# Reading mutations in a minibinder for ribosome-binding factor A

The target is ribosome-binding factor A from Chloroflexota.

Target sequence: MNRRMDRVNMLVRQEISRILAVEMNDPRLSSLISITEVRTSRDLRSAKVYFSVFGDQDAKQDAQAALESAGGYIHRTMKRNLKLKFAPFLSFQLDESIEQGADMLDLIGRNPPRDLHDEAL

Starting binder sequence: SEELEEIAERYSKKLKREGFRAAERVEDADEEGEIEDGDELIHEIYRIANLPYEKMAPELYELVRRLGYDDIADEVKRIMDEFEEEAEEIRSR

In silico complex, binder last:
């Protein structure tokens, strides 16, 4: 059961990534934005789409707005290309876990803690 | 004001679910050849779903009422009435 949801999430992630890279007219968005995770609801009616952005806070805000503006296009294109009866409704969320992980590694490298179990996030 | 932001978020989620229902109806109508503007309607639903509550609610209501999705429109109106009641309760404190 978990493997089937993992496959659905992977197919949606791959298709959204392809749409951004191939079917969008703004290659800066495709080179700035990576789809990192998709969490589709059990009833397949909605999907939360996590993305990461190469850039500062302005780039992150611009990417969020661009994805939201393109949401309907991505929805319709994904439905067509995956031959879905209906596509899940997409919401886009900035994934800061990669940046948080990098901040954690940088902190450890500068000031190695005595006890790694007490690391703050 | 944080309390008002919390209920606005909660009621926005309820409205987004009604937006999902409207999108499904548009998709069904498009597949059956009953409409020609499916792309525009799905884009409009997504635009509305990204609005803050105060703009999302009336725009979604107007859209679904115009499309003739009266059961969805009635539910949107009920959600709006519930929000106003809860918001007034918070403001009266």
């Amino acid at each position: 059961m978990n493997r089937r949801m993992d496959r659905v999430n992977m197919l949606v992630r791959q298709e959204i990534s392809r749409i951004l890279a191939v079917e969008m007219n703004d290659p800066r968005l495709s080179s700035l934005i990576s789809i990192t995770e998709v969490r589709t609801s059990r009833d397949l009616r909605s999907a939360k789409v996590y993305f990461s952005v190469f850039g500062d806070q302005d780039a992150k805000q611009d990417a969020q707005a661009a994805l939201e503006s393109a949401g309907g296009y991505i929805h319709r294109t994904m439905k067509r290309n995956l031959k879905l009866k209906f596509a899940p409704f997409l919401s886009f969320q900035l994934d800061e876990s990669i940046e948080q992980g990098a901040d954690m590694l940088d902190l450890i490298g500068r000031n190695p803690p005595r006890d790694l179990h007490d690391e703050a996030l | 004001s944080e309390e008002l932001e919390e209920i606005a978020e909660r009621y926005s989620k309820k409205l987004k679910r009604e937006g999902f229902r409207a999108a499904e109806r548009v998709e069904d109508a498009d597949e059956e050849g009953e409409i020609e503007d499916g792309d525009e309607l799905i884009h409009e639903i997504y635009r509305i779903a990204n609005l803050p509550y105060e703009k999302m609610a009336p725009e979604l209501y107007e859209l679904v009422r115009r499309l003739g999705y009266d059961d969805i429109a009635d539910e949107v109106k009920r959600i709006m009435d519930e929000f106003e009641e809860e918001a007034e309760e918070i403001r009266s404190r």

All structures and binding changes described here are computed by a model, not measured.

## Trial 1: D28E

Q: Asp28, in the binder's first helix, makes no consistent contact with the target. What does lengthening it to glutamate do?

A: The variant ranks better than the start and becomes the parent, the design on which further mutations are made. Glu28 rests against the target's Phe86, probably brought within reach by its extra methylene group.

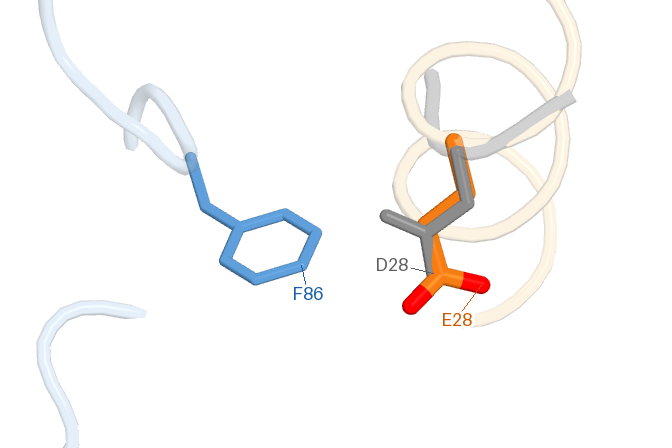
D28E beside the target's Phe86, with the old side chain in gray, the new one in orange and the target residue in blue. Here and below, any dashes link polar atoms that lie close in one sampled model; the text goes by what most predictions agree on, which may be fewer bonds.

## Trial 2: N50R

Q: Asn50, in the binder's second helix, lies against the target's Glu68. How does arginine fare here?

A: It is predicted to bind more weakly, so Asn50 stays. Arg50 touches Glu68 and hydrogen-bonds to its backbone, but forms no salt bridge. That may be too little return for restraining a long, flexible side chain.

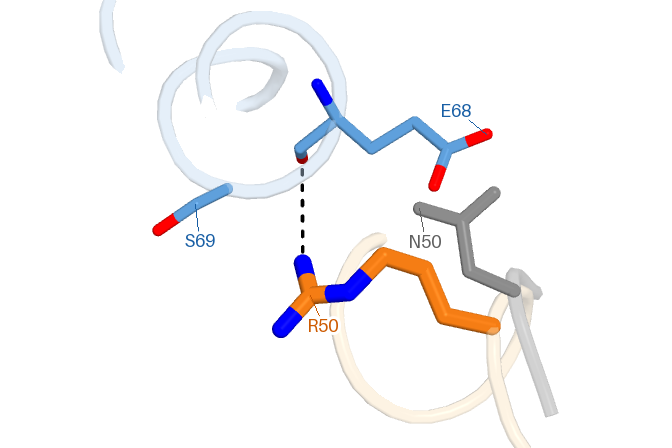
N50R with the target's Glu68 and Ser69.

## Trial 3: D39Q

Q: The binder's Asp39, in helix 2, forms salt bridges with the target's Arg76 and Arg80. What happens with glutamine, which is polar but neutral?

A: The predicted effect is strongly negative, and the parent is kept. The model cannot place the variant reliably on the target, which suggests that these arginines need a negatively charged partner.

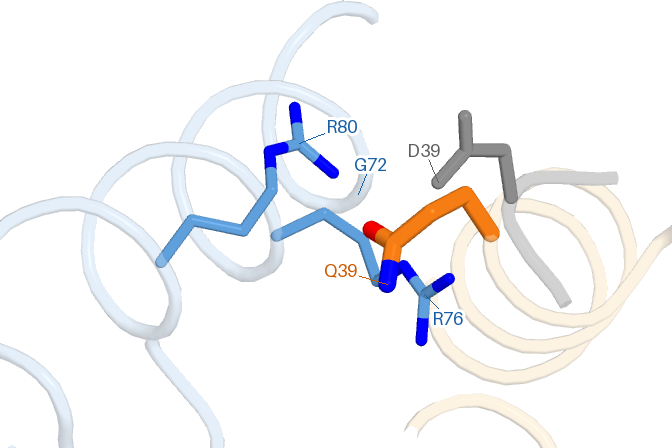
D39Q laid onto the parent's pose, with the target's Gly72, Arg76 and Arg80.

## Trial 4: Y46H

Q: Tyr46, in binder helix 2, nestles among the target's Gly71, Gly72, His75, Phe89 and Leu90, hydrogen-bonding to His75 and the Leu90 backbone. How does histidine compare?

A: It ranks far worse and is dropped. No trustworthy bound arrangement emerges. The smaller ring probably cannot both fill this space and reach tyrosine's hydrogen-bond partners.

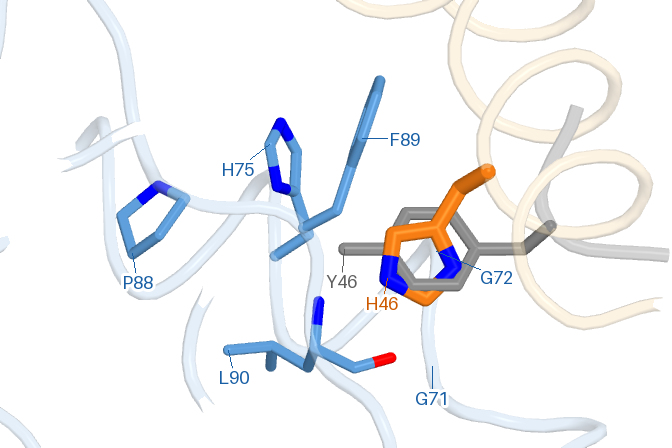
Y46H among the target's Gly71, Gly72, His75, Phe89 and Leu90.

## Trial 5: D30E

Q: Asp30, in binder helix 1, makes a salt bridge with the target's Arg76. What comes of putting the same charge on a longer side chain?

A: This variant is predicted to bind much more tightly, making D28E+D30E the parent. Glu30 pairs with the target's Lys79 as well as Arg76, and that longer reach plausibly explains the gain.

Other binder residues adjust. Glu27 loses its salt bridge to Lys79, but settles against the target's His75 and hydrogen-bonds to the backbone of its Ala87. Arg21 approaches the target's like-charged Arg45, while Glu28 and Asn50 stop resting on the target's Phe86 and Glu68, respectively.

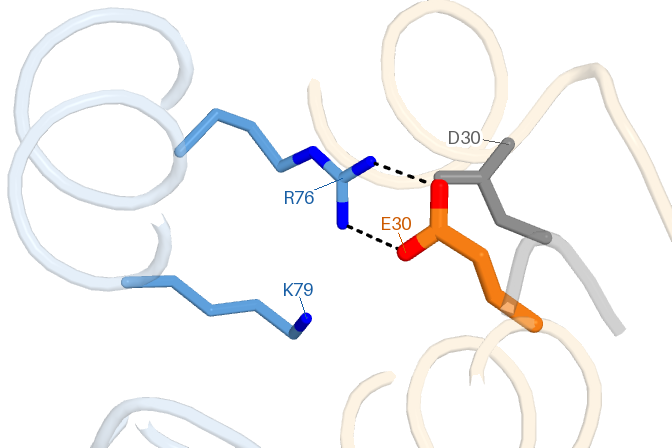
D30E with the target's Arg76 and Lys79.

## Trial 6: H43Y

Q: His43, in binder helix 2, sits against the target's Gly72. What is the effect of tyrosine's larger ring?

A: The mutation is computed to be unfavorable and is not kept. Tyr43 touches the target's Tyr73 and Arg76 in addition to Gly72. The binder's Asp37 and Asp39 also gain contacts with Arg76, and its Glu28 returns to the target's Phe86. These additions do not explain the decline, although crowding around Arg76 is one possibility.

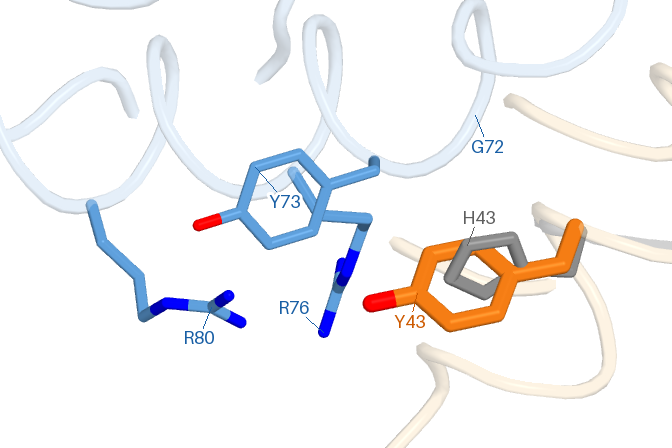
H43Y with the target's Gly72, Tyr73, Arg76 and Arg80.

## Trial 7: H43D

Q: Suppose the binder's His43, which touches the target's Gly72, becomes aspartate instead. What follows?

A: The result is expected to be a much weaker binder, so His43 remains. Asp43 forms a salt bridge with the target's Arg76, while the binder's Glu27 and Glu30 lose theirs to that residue. The new acid appears to draw Arg76 away from its established partners.

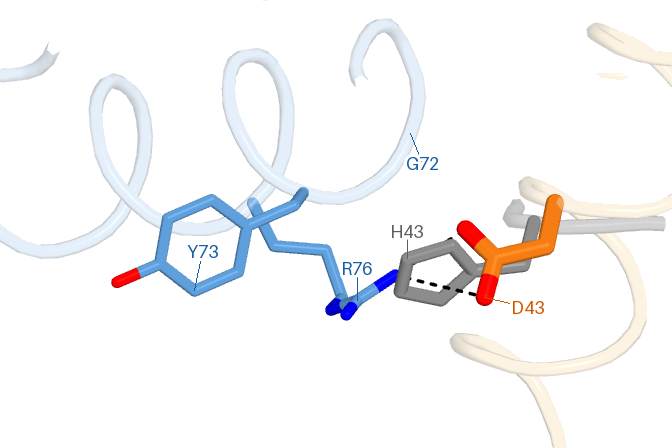
H43D with the target's Gly72, Tyr73 and Arg76.

## Trial 8: Y46R

Q: The binder's Tyr46 contacts the target's Gly71, Gly72 and Phe89, and both touches and hydrogen-bonds to its His75 and Leu90. What does arginine do in this spot?

A: It ranks far below the parent, which keeps Tyr46. The model finds no convincing complex. Arginine has length and hydrogen-bond donors, but, like histidine, probably fails to reproduce the fit of tyrosine's ring and hydroxyl group.

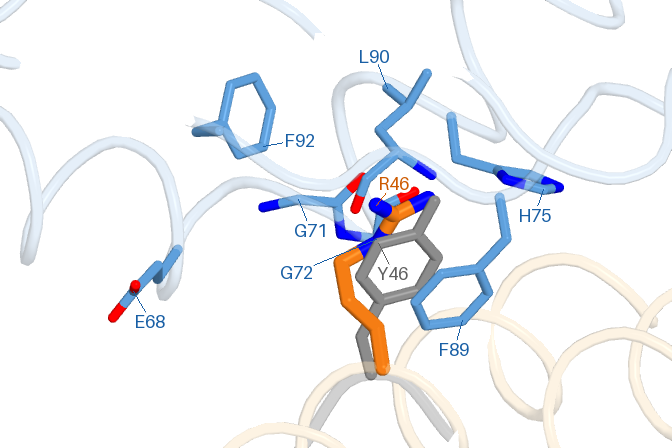
Y46R superimposed on the parent's pose, with target residues including Gly71, Gly72, His75, Phe89 and Leu90.

## Trial 9: I42Q

Q: Ile42, in binder helix 2, leans on the target's His75 and Arg76. How does the design respond to glutamine?

A: Predicted binding is far weaker, and the mutation is discarded. The variant's position on the target is uncertain. Even polar residues such as histidine and arginine offer carbon surfaces, and isoleucine likely covers them better than a flexible amide side chain.

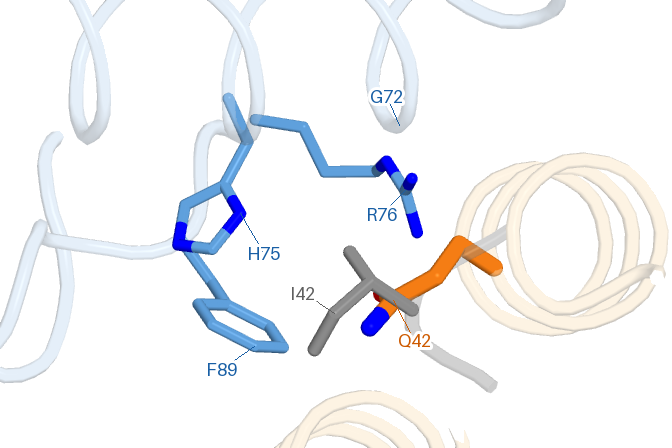
I42Q with the target's Gly72, His75, Arg76 and Phe89.

## Trial 10: G38L

Q: Gly38, in binder helix 2, only grazes the target's Arg76. What happens when it gains a leucine side chain?

A: The change is computed to be highly unfavorable, so glycine stays. Leu38 merely brushes the target's Lys79. The binder's Asn50 regains contact with target Glu68, but its Glu27 loses the Arg76 salt bridge and its Glu24 leaves target Phe86. The added bulk may displace useful contacts while offering little of its own.

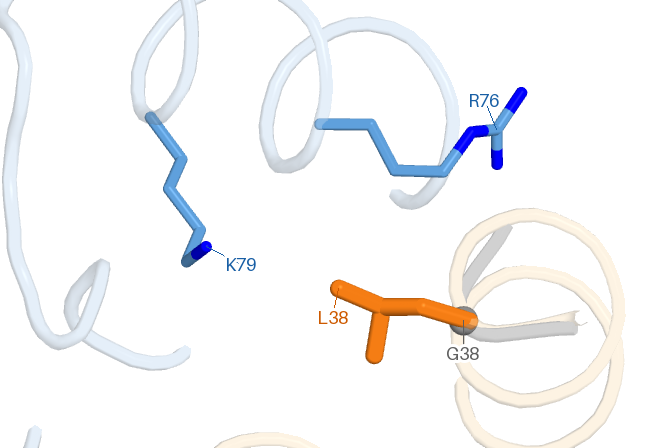
G38L with the target's Arg76 and Lys79.

## Trial 11: D39M

Q: The binder's Asp39 pairs with the target's Arg76 and Arg80. How does flexible, nonpolar methionine perform there?

A: It ranks far worse, with no dependable binding geometry, and Asp39 is retained. Methionine and glutamine differ in polarity but both lack a charge, pointing to the lost carboxylate as the shared cause.

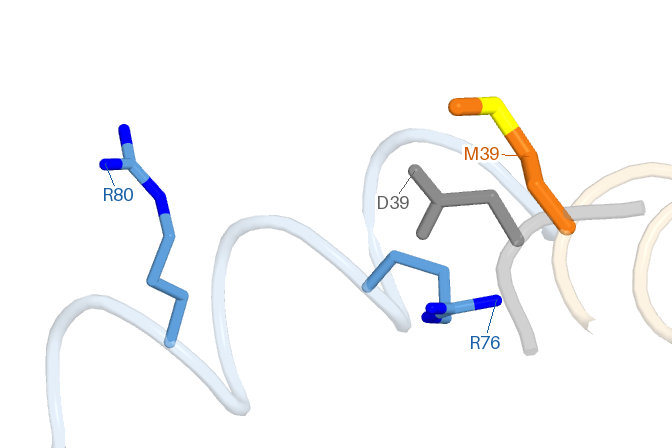
D39M with the target's Arg76 and Arg80.

## Trial 12: E30A

Q: The binder's Glu30 forms salt bridges with the target's Arg76 and Lys79. What is the result of trimming it to alanine?

A: The predicted effect is large and negative, and Glu30 stays. The model no longer settles on a clear placement. Together with the aspartate comparison, this suggests that the position needs a negative charge and benefits from length.

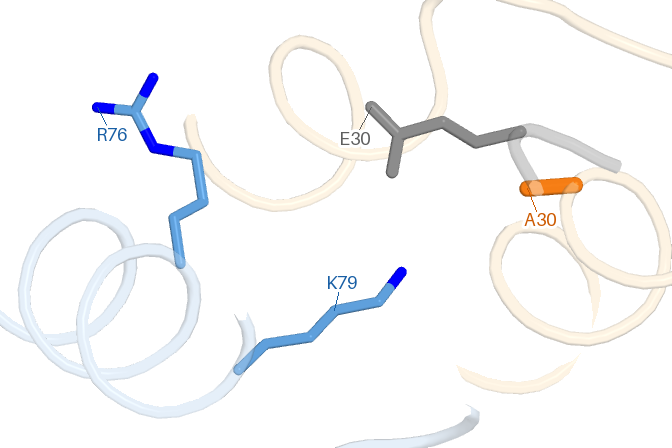
E30A with the target's Arg76 and Lys79.

## Trial 13: E27M

Q: Glu27, in binder helix 1, lies against the target's His75, Lys79 and Phe86. It also makes a salt bridge with Arg76 and hydrogen bonds with His75 and the Ala87 backbone. What does similarly sized methionine do?

A: The variant is expected to be a far weaker binder and is set aside. No reliable complex is predicted. Methionine could offer comparable packing, so the missing salt bridge and hydrogen bonds are the likely problem.

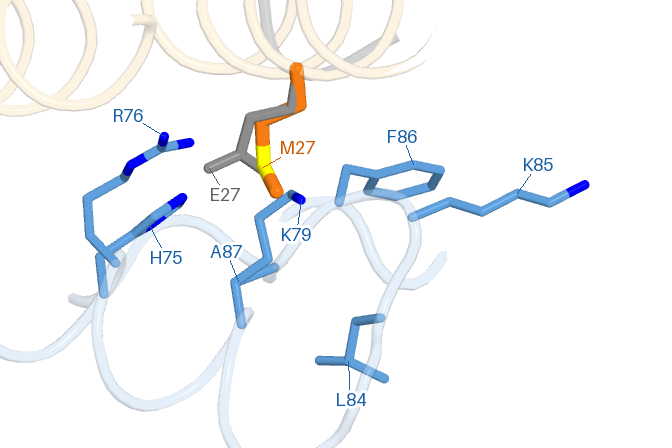
E27M overlaid on the parent's pose, with target residues including His75, Arg76, Lys79, Phe86 and Ala87.

## Trial 14: I45V

Q: Ile45, in binder helix 2, contacts the target's Phe89. How does valine, one carbon smaller, compare?

A: The ranking is essentially unchanged, and the parent keeps Ile45. Val45 still touches Phe89, so the extra carbon seems to contribute little.

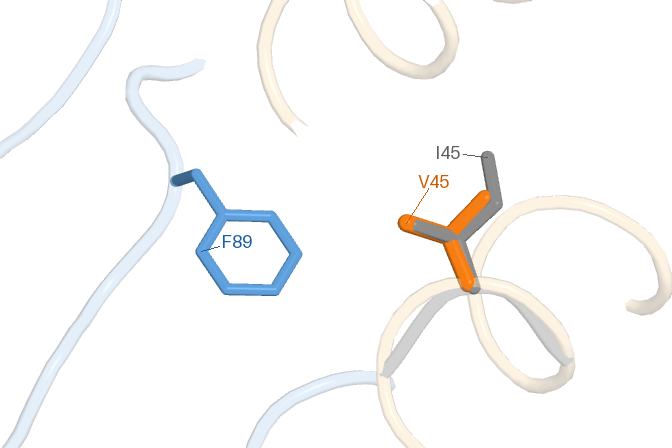
I45V beside the target's Phe89.

## Trial 15: F20A

Q: Phe20, in binder helix 1, rests on the target's Ser46 and Phe89. What happens when alanine replaces it?

A: The predicted effect is positive, and F20A+D28E+D30E becomes the parent. Ala20 contacts the target's Arg45 and Phe89, and the binder's Arg21 now lies against Arg45 too. Removing the bulky ring may let this stretch of helix sit more snugly.

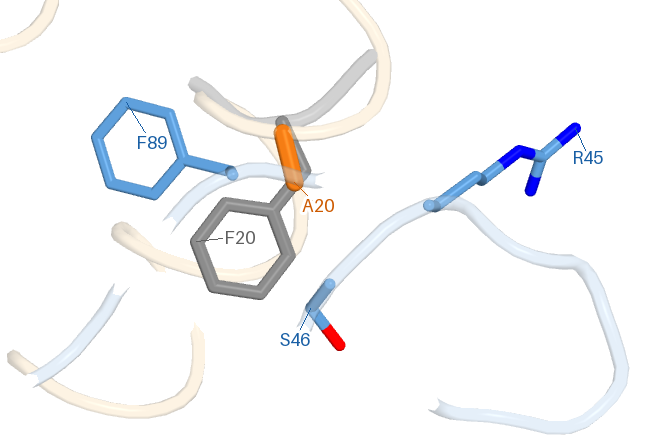
F20A with the target's Arg45, Ser46 and Phe89.

## Trial 16: H43E

Q: The binder's His43 still touches the target's Gly72. What does glutamate do at this position?

A: It ranks about level with the parent, so His43 is kept. Glu43 maintains the Gly72 contact and hydrogen-bonds to the backbone of the target's Tyr73. Unlike tyrosine and aspartate, it does not engage the target's Arg76, which may be why it is tolerated.

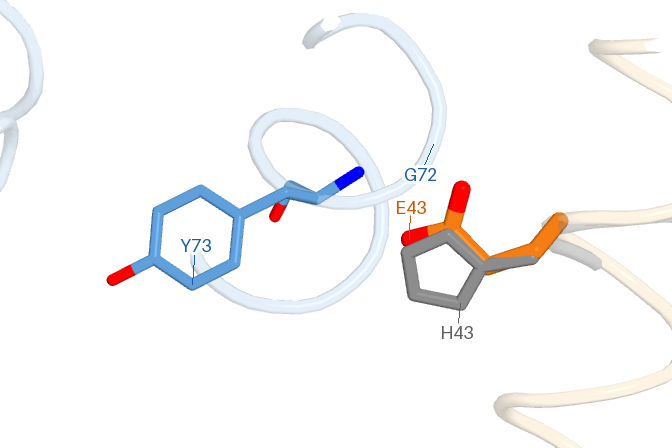
H43E with the target's Gly72 and Tyr73.

## The design with F20A+D28E+D30E

The best design overall carries F20A+D28E+D30E. It ranks far better than the start, and its interface is predicted with confidence.

Final binder sequence: SEELEEIAERYSKKLKREGARAAERVEEAEEEGEIEDGDELIHEIYRIANLPYEKMAPELYELVRRLGYDDIADEVKRIMDEFEEEAEEIRSR

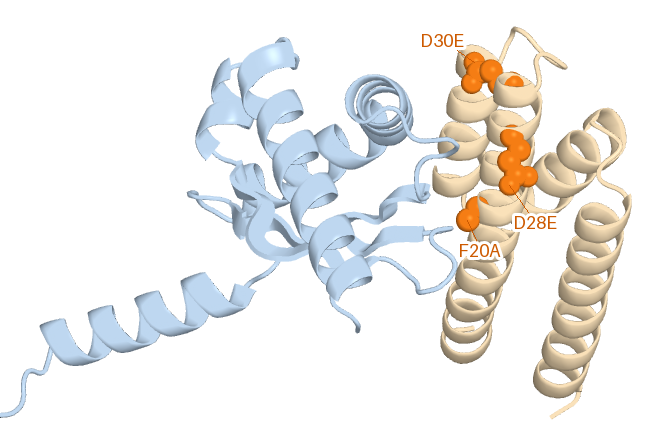
The whole final complex, with the target in pale blue, the binder in pale orange and the side chains changed by F20A+D28E+D30E as orange spheres.

## What this target wants from a binder

The predictions favor acidic side chains facing the target helix that carries Arg76, Lys79 and Arg80. The binder's Glu27, Glu30 and Asp39 are central, as every neutral replacement tried ranks far worse. Glutamate is preferred to aspartate at position 30 and, less strongly, at 28, although Glu28's target contact does not persist. The binder's Glu24 and Glu31 add modelled salt bridges to the target's Arg45 and Lys79, respectively, but their importance is untested.

For packing, the predictions favor tyrosine at binder position 46, between that target helix and the strand holding Phe89 and Leu90, and isoleucine at 42. Facing the target's Phe89, isoleucine or valine serves at binder position 45, and alanine is preferred to phenylalanine at 20.

They disfavor bulk at binder position 38, arginine at 50, and side chains at 43 that engage the target's Arg76. Around that arginine, preserving the existing salt bridges appears to matter more than adding contacts.